Our target is a glyoxalase/fosfomycin resistance/dioxygenase domain-containing protein.

Here is its sequence: MTTRLNPYLSFRGNAREAMTKYHAVFGGDLDLAPFSMFDMPVDEAEKEWVMHGFLKTAAGHTLMGADVPSSMDLPPNGVVALTGDEPDVVRGWWDALAENGTIEVPLNQAPWGDFFGEVTDEFGIRWMVDFGDPQT

And here is our starting binder, a nanobody numbered sequentially along its chain: EVQLVESGGGLVQAGGSLRLSCAASGFSSEVVWDGWYRQAPGKQRVVVASINPAGITLYANSVKGRFTISRDNAKNTVYLQMNSLKPEDTAVYYCARTDYDDSVYKKSWGQGTQVTVSS

The two are predicted to dock like this:
Amino acid sequence: MTTRLNPYLSFRGNAREAMTKYHAVFGGDLDLAPFSMFDMPVDEAEKEWVMHGFLKTAAGHTLMGADVPSSMDLPPNGVVALTGDEPDVVRGWWDALAENGTIEVPLNQAPWGDFFGEVTDEFGIRWMVDFGDPQT
Amino acid sequence: EVQLVESGGGLVQAGGSLRLSCAASGFSSEVVWDGWYRQAPGKQRVVVASINPAGITLYANSVKGRFTISRDNAKNTVYLQMNSLKPEDTAVYYCARTDYDDSVYKKSWGQGTQVTVSS
């Protein structure tokens, strides 16, 4: 066990689908626990919503996600940045996340050499990629 | 292992208030949820309120608007503020914590604290 910084993504009933997609995109190990697993006081329709989701990606990153019951306001998600010096890997992630999503900034090479793009995926999560020359 | 110790129970008149505390000590991995449960005489233990690290709170319908769960991370303590108490709130109240480590979820319980609401 190590100390980590984890994005914690909030969803309204579709966290299982979203986290399953991210597992397919990033690889690794996915754990999902529904509210019913711990007898949580949610409405009947929400018992199988995801209380806790934890993805340890093949690259060793960690990503958390959960559904917010209808009794609570949905907190905003931030932008998750994917960066690195493995262009084919990051481009593959972009292609998969952009599937059925909305391109906010098209993936193009910037004047300084990095490829940059931003997409909102089909689950409403905003992703940014920045990968490029080993000038860093 | 985490150890949970409840306090703050007692005898109170209907309409009164009590504040329960659940002090956690020992090793705790990723906390998934903390919660309060209660068990009335002859009844099953049922969930009353839950809170996660992001501050999402959930309440049983019987206590909504009257009870408030909160957490003080610096003290590793979870609270249950109980207002407008009714005789039907009489029960042993238990604190519970669910931790997650390496694909394993573990639930820990306190020993309970008695709350008695007299009319």
């Amino acid at each position: 066990m190590t100390t980590r910084l984890n994005p914690y993504l909030s969803f309204r009933g579709n966290a299982r689908e979203a986290m399953t997609k991210y597992h397919a995109v990033f690889g690794g190990d996915l754990d999902l626990a529904p509210f019913s697993m711990f007898d949580m006081p949610v409405d009947e329709a929400e018992k199988e919503w995801v209380m806790h989701g934890f993805l340890k990606t093949a690259a060793g990153h960690t990503l958390m996600g959960a559904d917010v019951p209808s009794s609570m306001d949905l907190p905003p998600n931030g932008v998750v940045a994917l960066t690195g010096d493995e262009p084919d890997v990051v481009r593959g992630w972009w292609d998969a996340l952009a599937e059925n999503g909305t391109i906010e900034v098209p993936l193009n090479q910037a004047p300084w050499g990095d490829f940059f793009g931003e997409v909102t995926d089909e689950f409403g999560i905003r992703w940014m990629v920045d990968f490029g020359d080993p000038q860093t | 292992e985490v150890q949970l110790v409840e306090s703050g129970g007692g005898l109170v008149q209907a309409g009164g208030s009590l504040r329960l505390s659940c002090a956690a000590s020992g090793f705790s991995s990723e906390v998934v949820w903390d919660g309060w449960y209660r068990q009335a005489p002859g009844k099953q233990r049922v969930v009353v309120a839950s809170i996660n690290p992001a501050g999402i709170t959930l309440y049983a319908n019987s206590v909504k608007g009257r009870f408030t769960i909160s957490r003080d991370n610096a003290k590793n303590t979870v609270y249950l503020q109980m207002n407008s108490l009714k005789p039907e709130d009489t029960a042993v109240y238990y604190c519970a914590r669910t931790d997650y480590d390496d694909s394993v979820y573990k639930k820990s319980w306190g020993q309970g604290t008695q709350v008695t609401v007299s009319s």

Every structure and outcome we discuss is a computed prediction, untested by experiment.

The first variant combines Y59W and Y100F, and with these applied, predicted binding is greatly reduced. Binder position 59 only grazes target Pro41 either way. Phe100 still rests against target Asp31, His52 and Phe54, but lacks the hydroxyl that hydrogen-bonds Tyr100 to Asp31, a likely source of the loss.

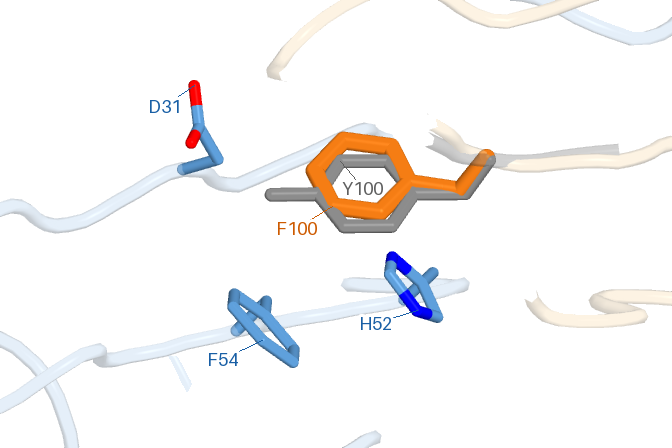
Y100F is shown with the old side chain gray, the new one orange, and target Asp31, His52 and Phe54 blue. Each close-up shows one of several predicted models, with close polar atoms joined by dashes; some don't hold up in repeat predictions, and the text doesn't count them.

Next, T98I and K107R in the binder are expected to raise affinity. Ile98 keeps threonine's contact with target Phe38 but offers the ring a more hydrophobic partner. Where Lys107 hardly reaches that phenylalanine, Arg107 lies against it and hydrogen-bonds to its backbone. Either mutation could be responsible, and both enter the current lead.

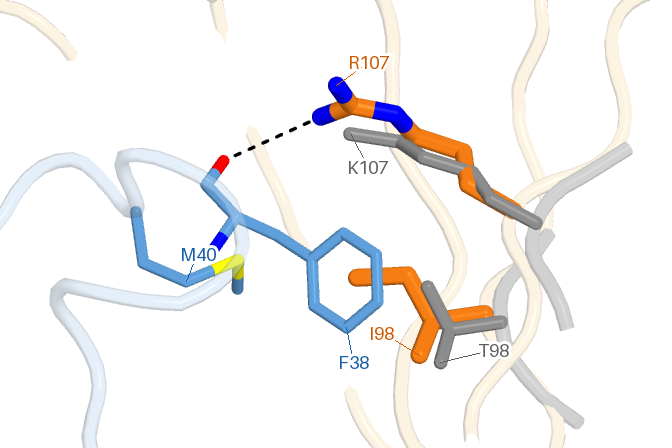
T98I and K107R appear beside target Phe38 and Met40.

Under Y100F and S103T, the modelled interface becomes weaker. Binder Tyr100 and Ser103 both hydrogen-bond to target Asp31, while their replacements merely touch it. Covering a carboxylate while removing its polar partners is probably costly.

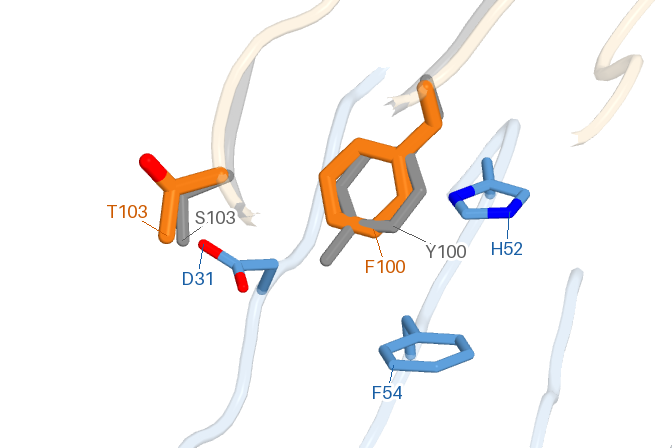
Y100F and S103T appear with target Asp31, His52 and Phe54.

Per the model, binding after S50G, L58F, S103I and Y105G moves sharply downward from the current lead. In the lead, Leu58 meets target Pro41, Val42 and Pro69, Ser103 bonds to target Asp31, and Tyr105 nestles among target Ala33, Met37, Phe38 and His52. The variant cannot be placed reliably, so its contacts are unknown, though the missing tyrosine ring is a reasonable suspect.

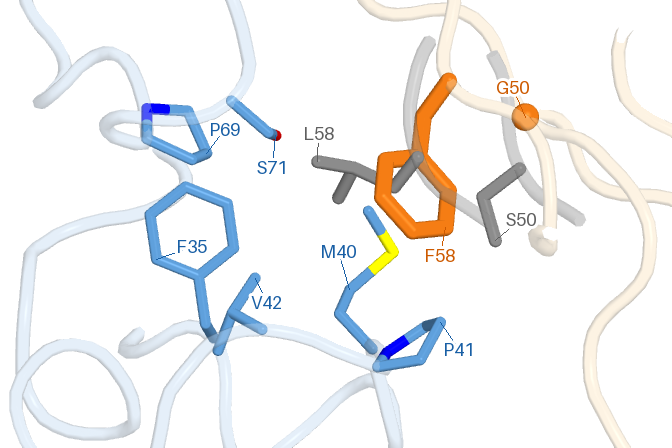
L58F and S50G are drawn with target Phe35, Met40, Pro41, Val42 and Pro69.

With I98P, S103G, K106R and R107A applied, predicted binding is much reduced. Pro98 and Ala107 still touch target Phe38, but the hydrogen bonds to its backbone and to target Asp31 disappear, and Arg106 finds no lasting partner. Proline and glycine may also unsettle the binder's CDR3 loop.

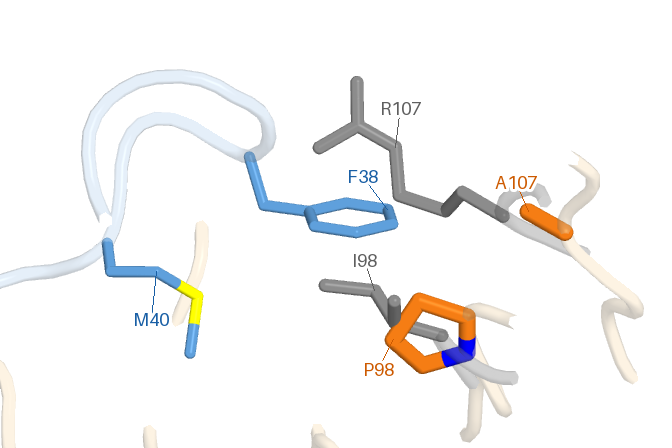
I98P and R107A are shown with target Phe38 and Met40.

V32P and S103R together are expected to raise affinity. Arg103 trades serine's hydrogen bond for salt bridges to target Asp29 and Asp31, a plausible gain on this acidic strand. In CDR1, Pro32 gives up valine's contacts with target Met51 and His52, while binder Val31 picks up target Tyr8 and Met64. Both mutations carry forward.

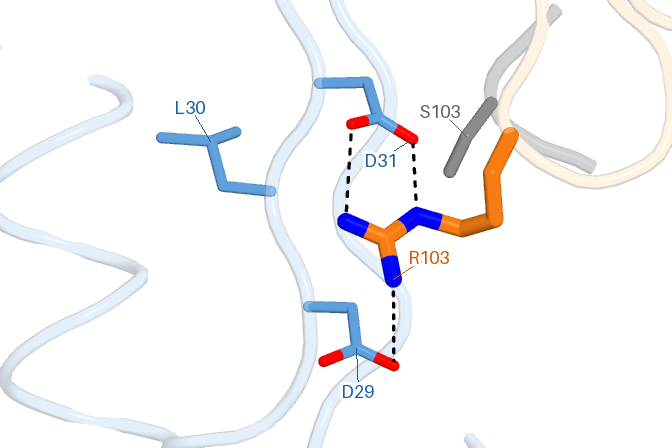
S103R appears beside target Asp29, Leu30 and Asp31.

Under E30Y, P53T, A54N and I56G, the interface is predicted to become stronger. Glu30 has a salt bridge to target Arg4 and a backbone hydrogen bond with target His52; Tyr30 instead lies against target His52 and Met64, perhaps burying more surface. Binder positions 53 and 54 make no lasting contact, and Leu58 takes over target Met72 as Gly56 largely lets go. All four join the current lead, their separate contributions unknown.

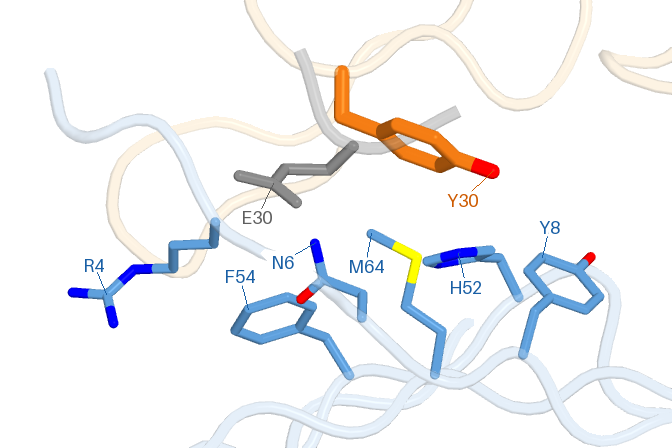
E30Y is drawn among target residues including Arg4, His52 and Met64.

After P32L, W33Y, D101K and Y105W, modelled binding moves downward. Binder positions 32 and 33 keep their partners, and 101 stays out of contact. Trp105 retains a hydrogen bond to target His52 but loses tyrosine's bond to that residue's backbone and its contact with target Met51, suggesting that the larger ring fits less well.

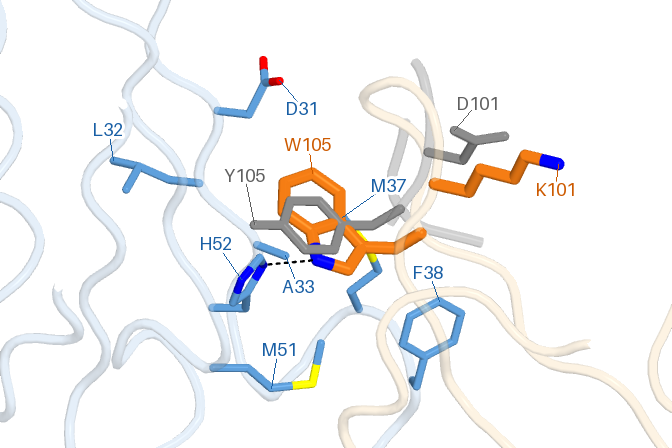
Y105W and D101K appear with target residues including Met37, Phe38, Met51 and His52.

With W33L and Y105L applied, computed binding is greatly reduced. The lead's Trp33 covers target Phe35, Met40 and Met51, and its Tyr105 hydrogen-bonds to target His52. Leucine offers less surface and no polar group, which may explain the drop, but the model finds no dependable arrangement to inspect.

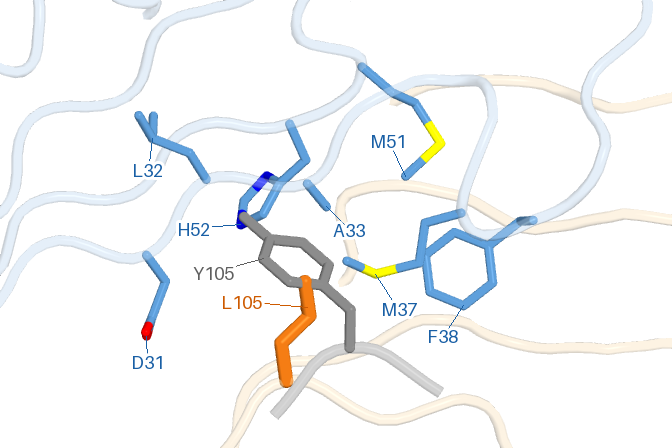
Y105L is shown with target residues including Ala33, Phe38, Met51 and His52.

Y59A and Y100F in the binder are expected to lower affinity. Position 59 remains peripheral, while Phe100 keeps touching target Asp31 and Phe54 without the hydrogen bond to Asp31. Y100F now accompanies a loss with three different partner mutations, which points to the hydroxyl without isolating it.

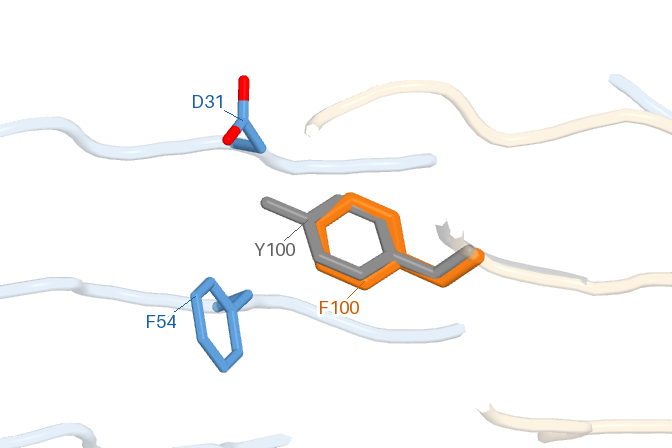
Y100F appears beside target Asp31 and Phe54.

Under P32H and R107H, the predicted interface becomes much weaker. His32 loses proline's contact with target His52, and binder Tyr30 slips off that residue too. His107 still meets target Phe38, but without arginine's bond to the backbone. The damage could come from either loop.

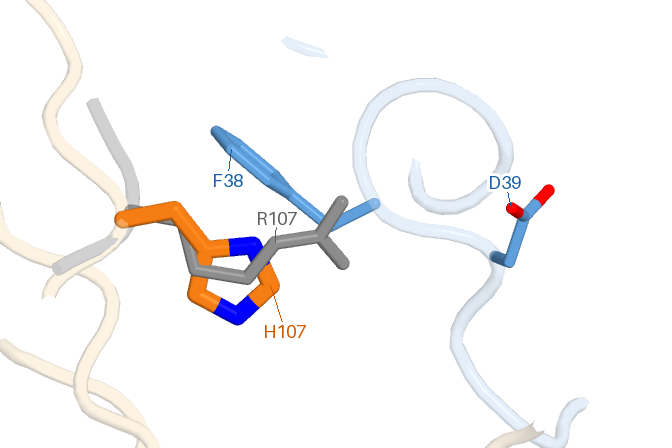
R107H is drawn with target Phe38 and Asp39.

Per the model, binding after W33F and R103G moves steeply downward. Phe33 reaches the same target residues as tryptophan, though with a smaller ring. Gly103 has no side chain to pair with target Asp29 and Asp31, so the lost salt bridges are the most visible explanation.

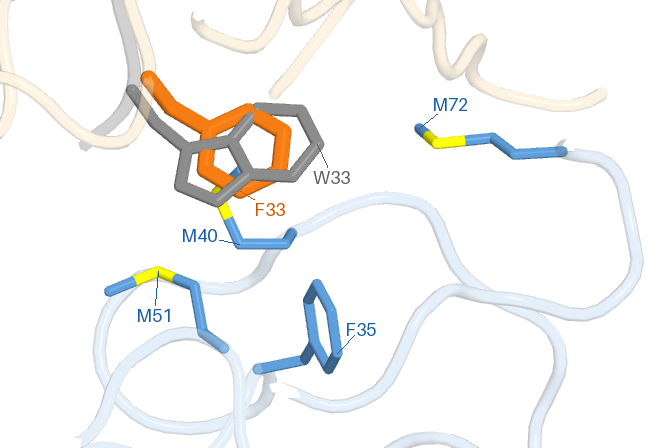
W33F is shown with target Phe35, Met40, Met51 and Met72.

With S29V and R107S applied, predicted binding is roughly maintained, and the current lead stays. Val29 loses only a glancing contact with target Met1. Ser107 touches target Phe38 without bonding to its backbone. That bond therefore looks dispensable, and its loss alone is unlikely to explain the earlier drops.

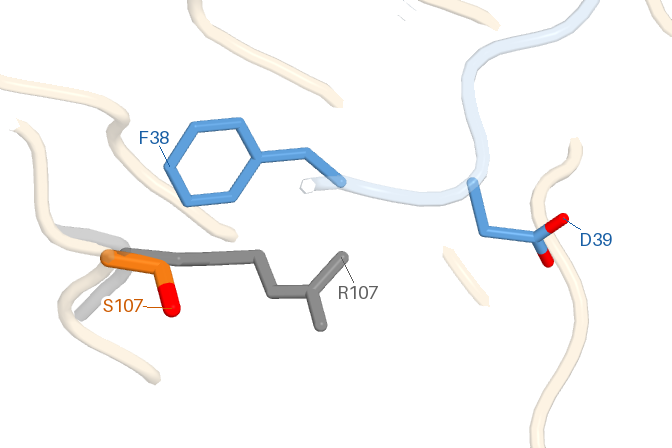
R107S appears beside target Phe38 and Asp39.

S29F, W33F, R103G and R107A are expected to lower affinity substantially. Phe29 only brushes target Thr2, and Ala107 drops the bond to target Phe38. More telling, probably, are the missing Arg103 salt bridges and a rearranged hydrophobic patch: Phe33 exchanges target Phe35 for Phe38, and binder Ile98 leaves target Met40 and Met51.

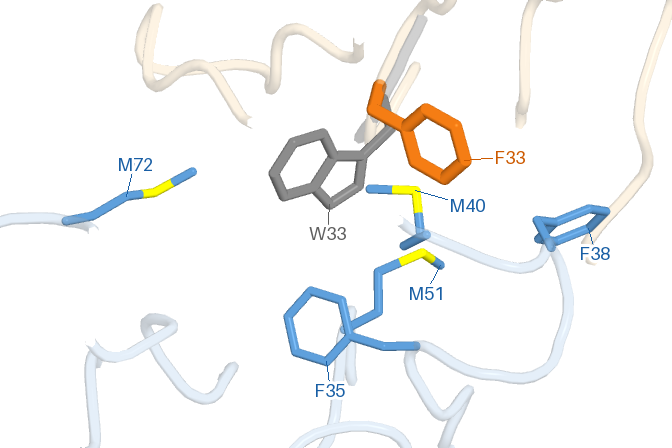
W33F is drawn with target Phe35, Phe38, Met40, Met51 and Met72.

Under N52V and L58M, the modelled interface becomes far weaker. Binder position 52 skims target Met72 before and after. Met58 holds that methionine but loses leucine's contacts with target Pro41 and Pro69, and binder Trp33 loses target Phe35. Branched leucine may fill the space between the prolines better than flexible methionine.

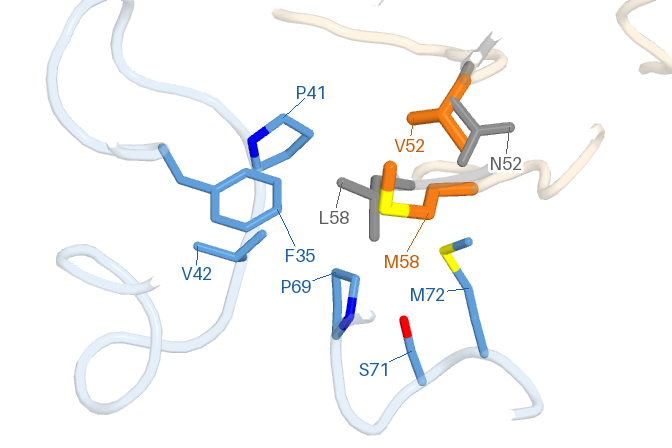
L58M and N52V appear with target residues including Phe35, Pro41, Pro69 and Met72.

After Y59I and Y105R, computed binding moves sharply downward. Binder position 59 again hardly participates. Arg105 forms a salt bridge to target Asp31 and a hydrogen bond to the backbone of target Leu32, but abandons tyrosine's contacts with target Ala33, Phe38, Met51 and His52. A new charge pair apparently cannot replace a well-seated ring.

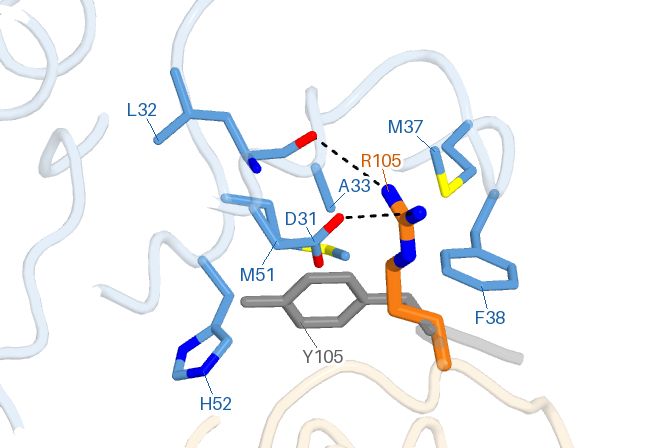
Y105R is shown with target residues including Asp31, Leu32, Met37 and His52.

With I98L and Y100I applied, predicted binding is greatly reduced. Leu98 keeps target Phe38 and Met51 but loses Met40. Ile100 shifts from target Asp31 and Phe54 to Met51 and His52, forfeiting the hydrogen bond, while binder Tyr30 and Pro32 come off the target. The disturbance seems to spread from CDR3 into CDR1, despite new polar contacts from binder Asp102.

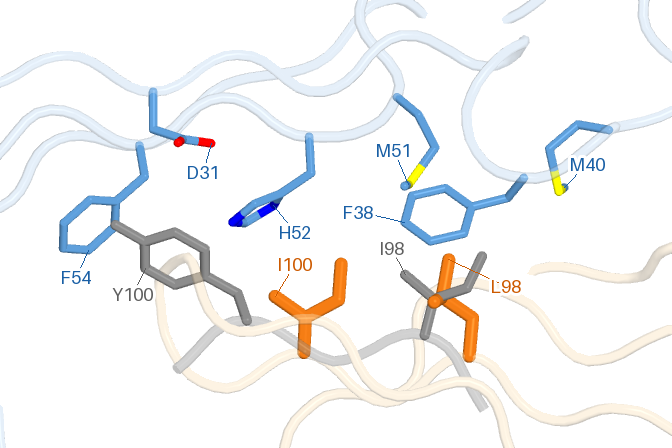
I98L and Y100I appear with target Asp31, Phe38, Met40, Met51, His52 and Phe54.

So the best design overall carries E30Y, V32P, P53T, A54N, I56G, T98I, S103R and K107R. It is predicted to bind far better than the start, with a confidently modelled interface.

Here is its sequence: EVQLVESGGGLVQAGGSLRLSCAASGFSSYVPWDGWYRQAPGKQRVVVASINTNGGTLYANSVKGRFTISRDNAKNTVYLQMNSLKPEDTAVYYCARIDYDDRVYKRSWGQGTQVTVSS

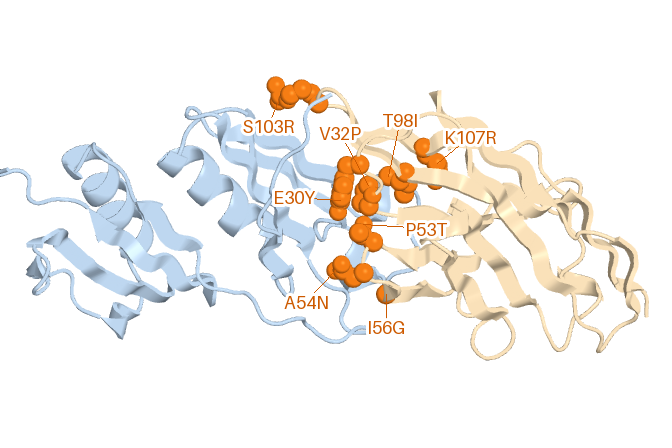
The whole final complex shows the target in pale blue, the binder in pale orange, and side chains that differ from the start as orange spheres.

What, then, does this target want? The predictions favor hydrophobic cover for target Phe35, Phe38, Met40 and Met51, supplied by the binder's large Trp33 and branched Ile98, with Leu58 against the target's loop prolines. They favor tyrosine at binder positions 100 and 105, combining ring contacts with hydrogen bonds to target Asp31 and His52 respectively, and a long, positive side chain at 103 for target Asp29 and Asp31. Binder Tyr30 and Pro32 flank target His52, while binder position 107 appears to accept serine as well as arginine.

Since the mutations all come in groups, these preferences are inferences. Still, the predictions argue against shrinking the binder's Trp33, replacing Leu58 or Tyr105, removing the Tyr100 hydroxyl, or giving up the charge on Arg103.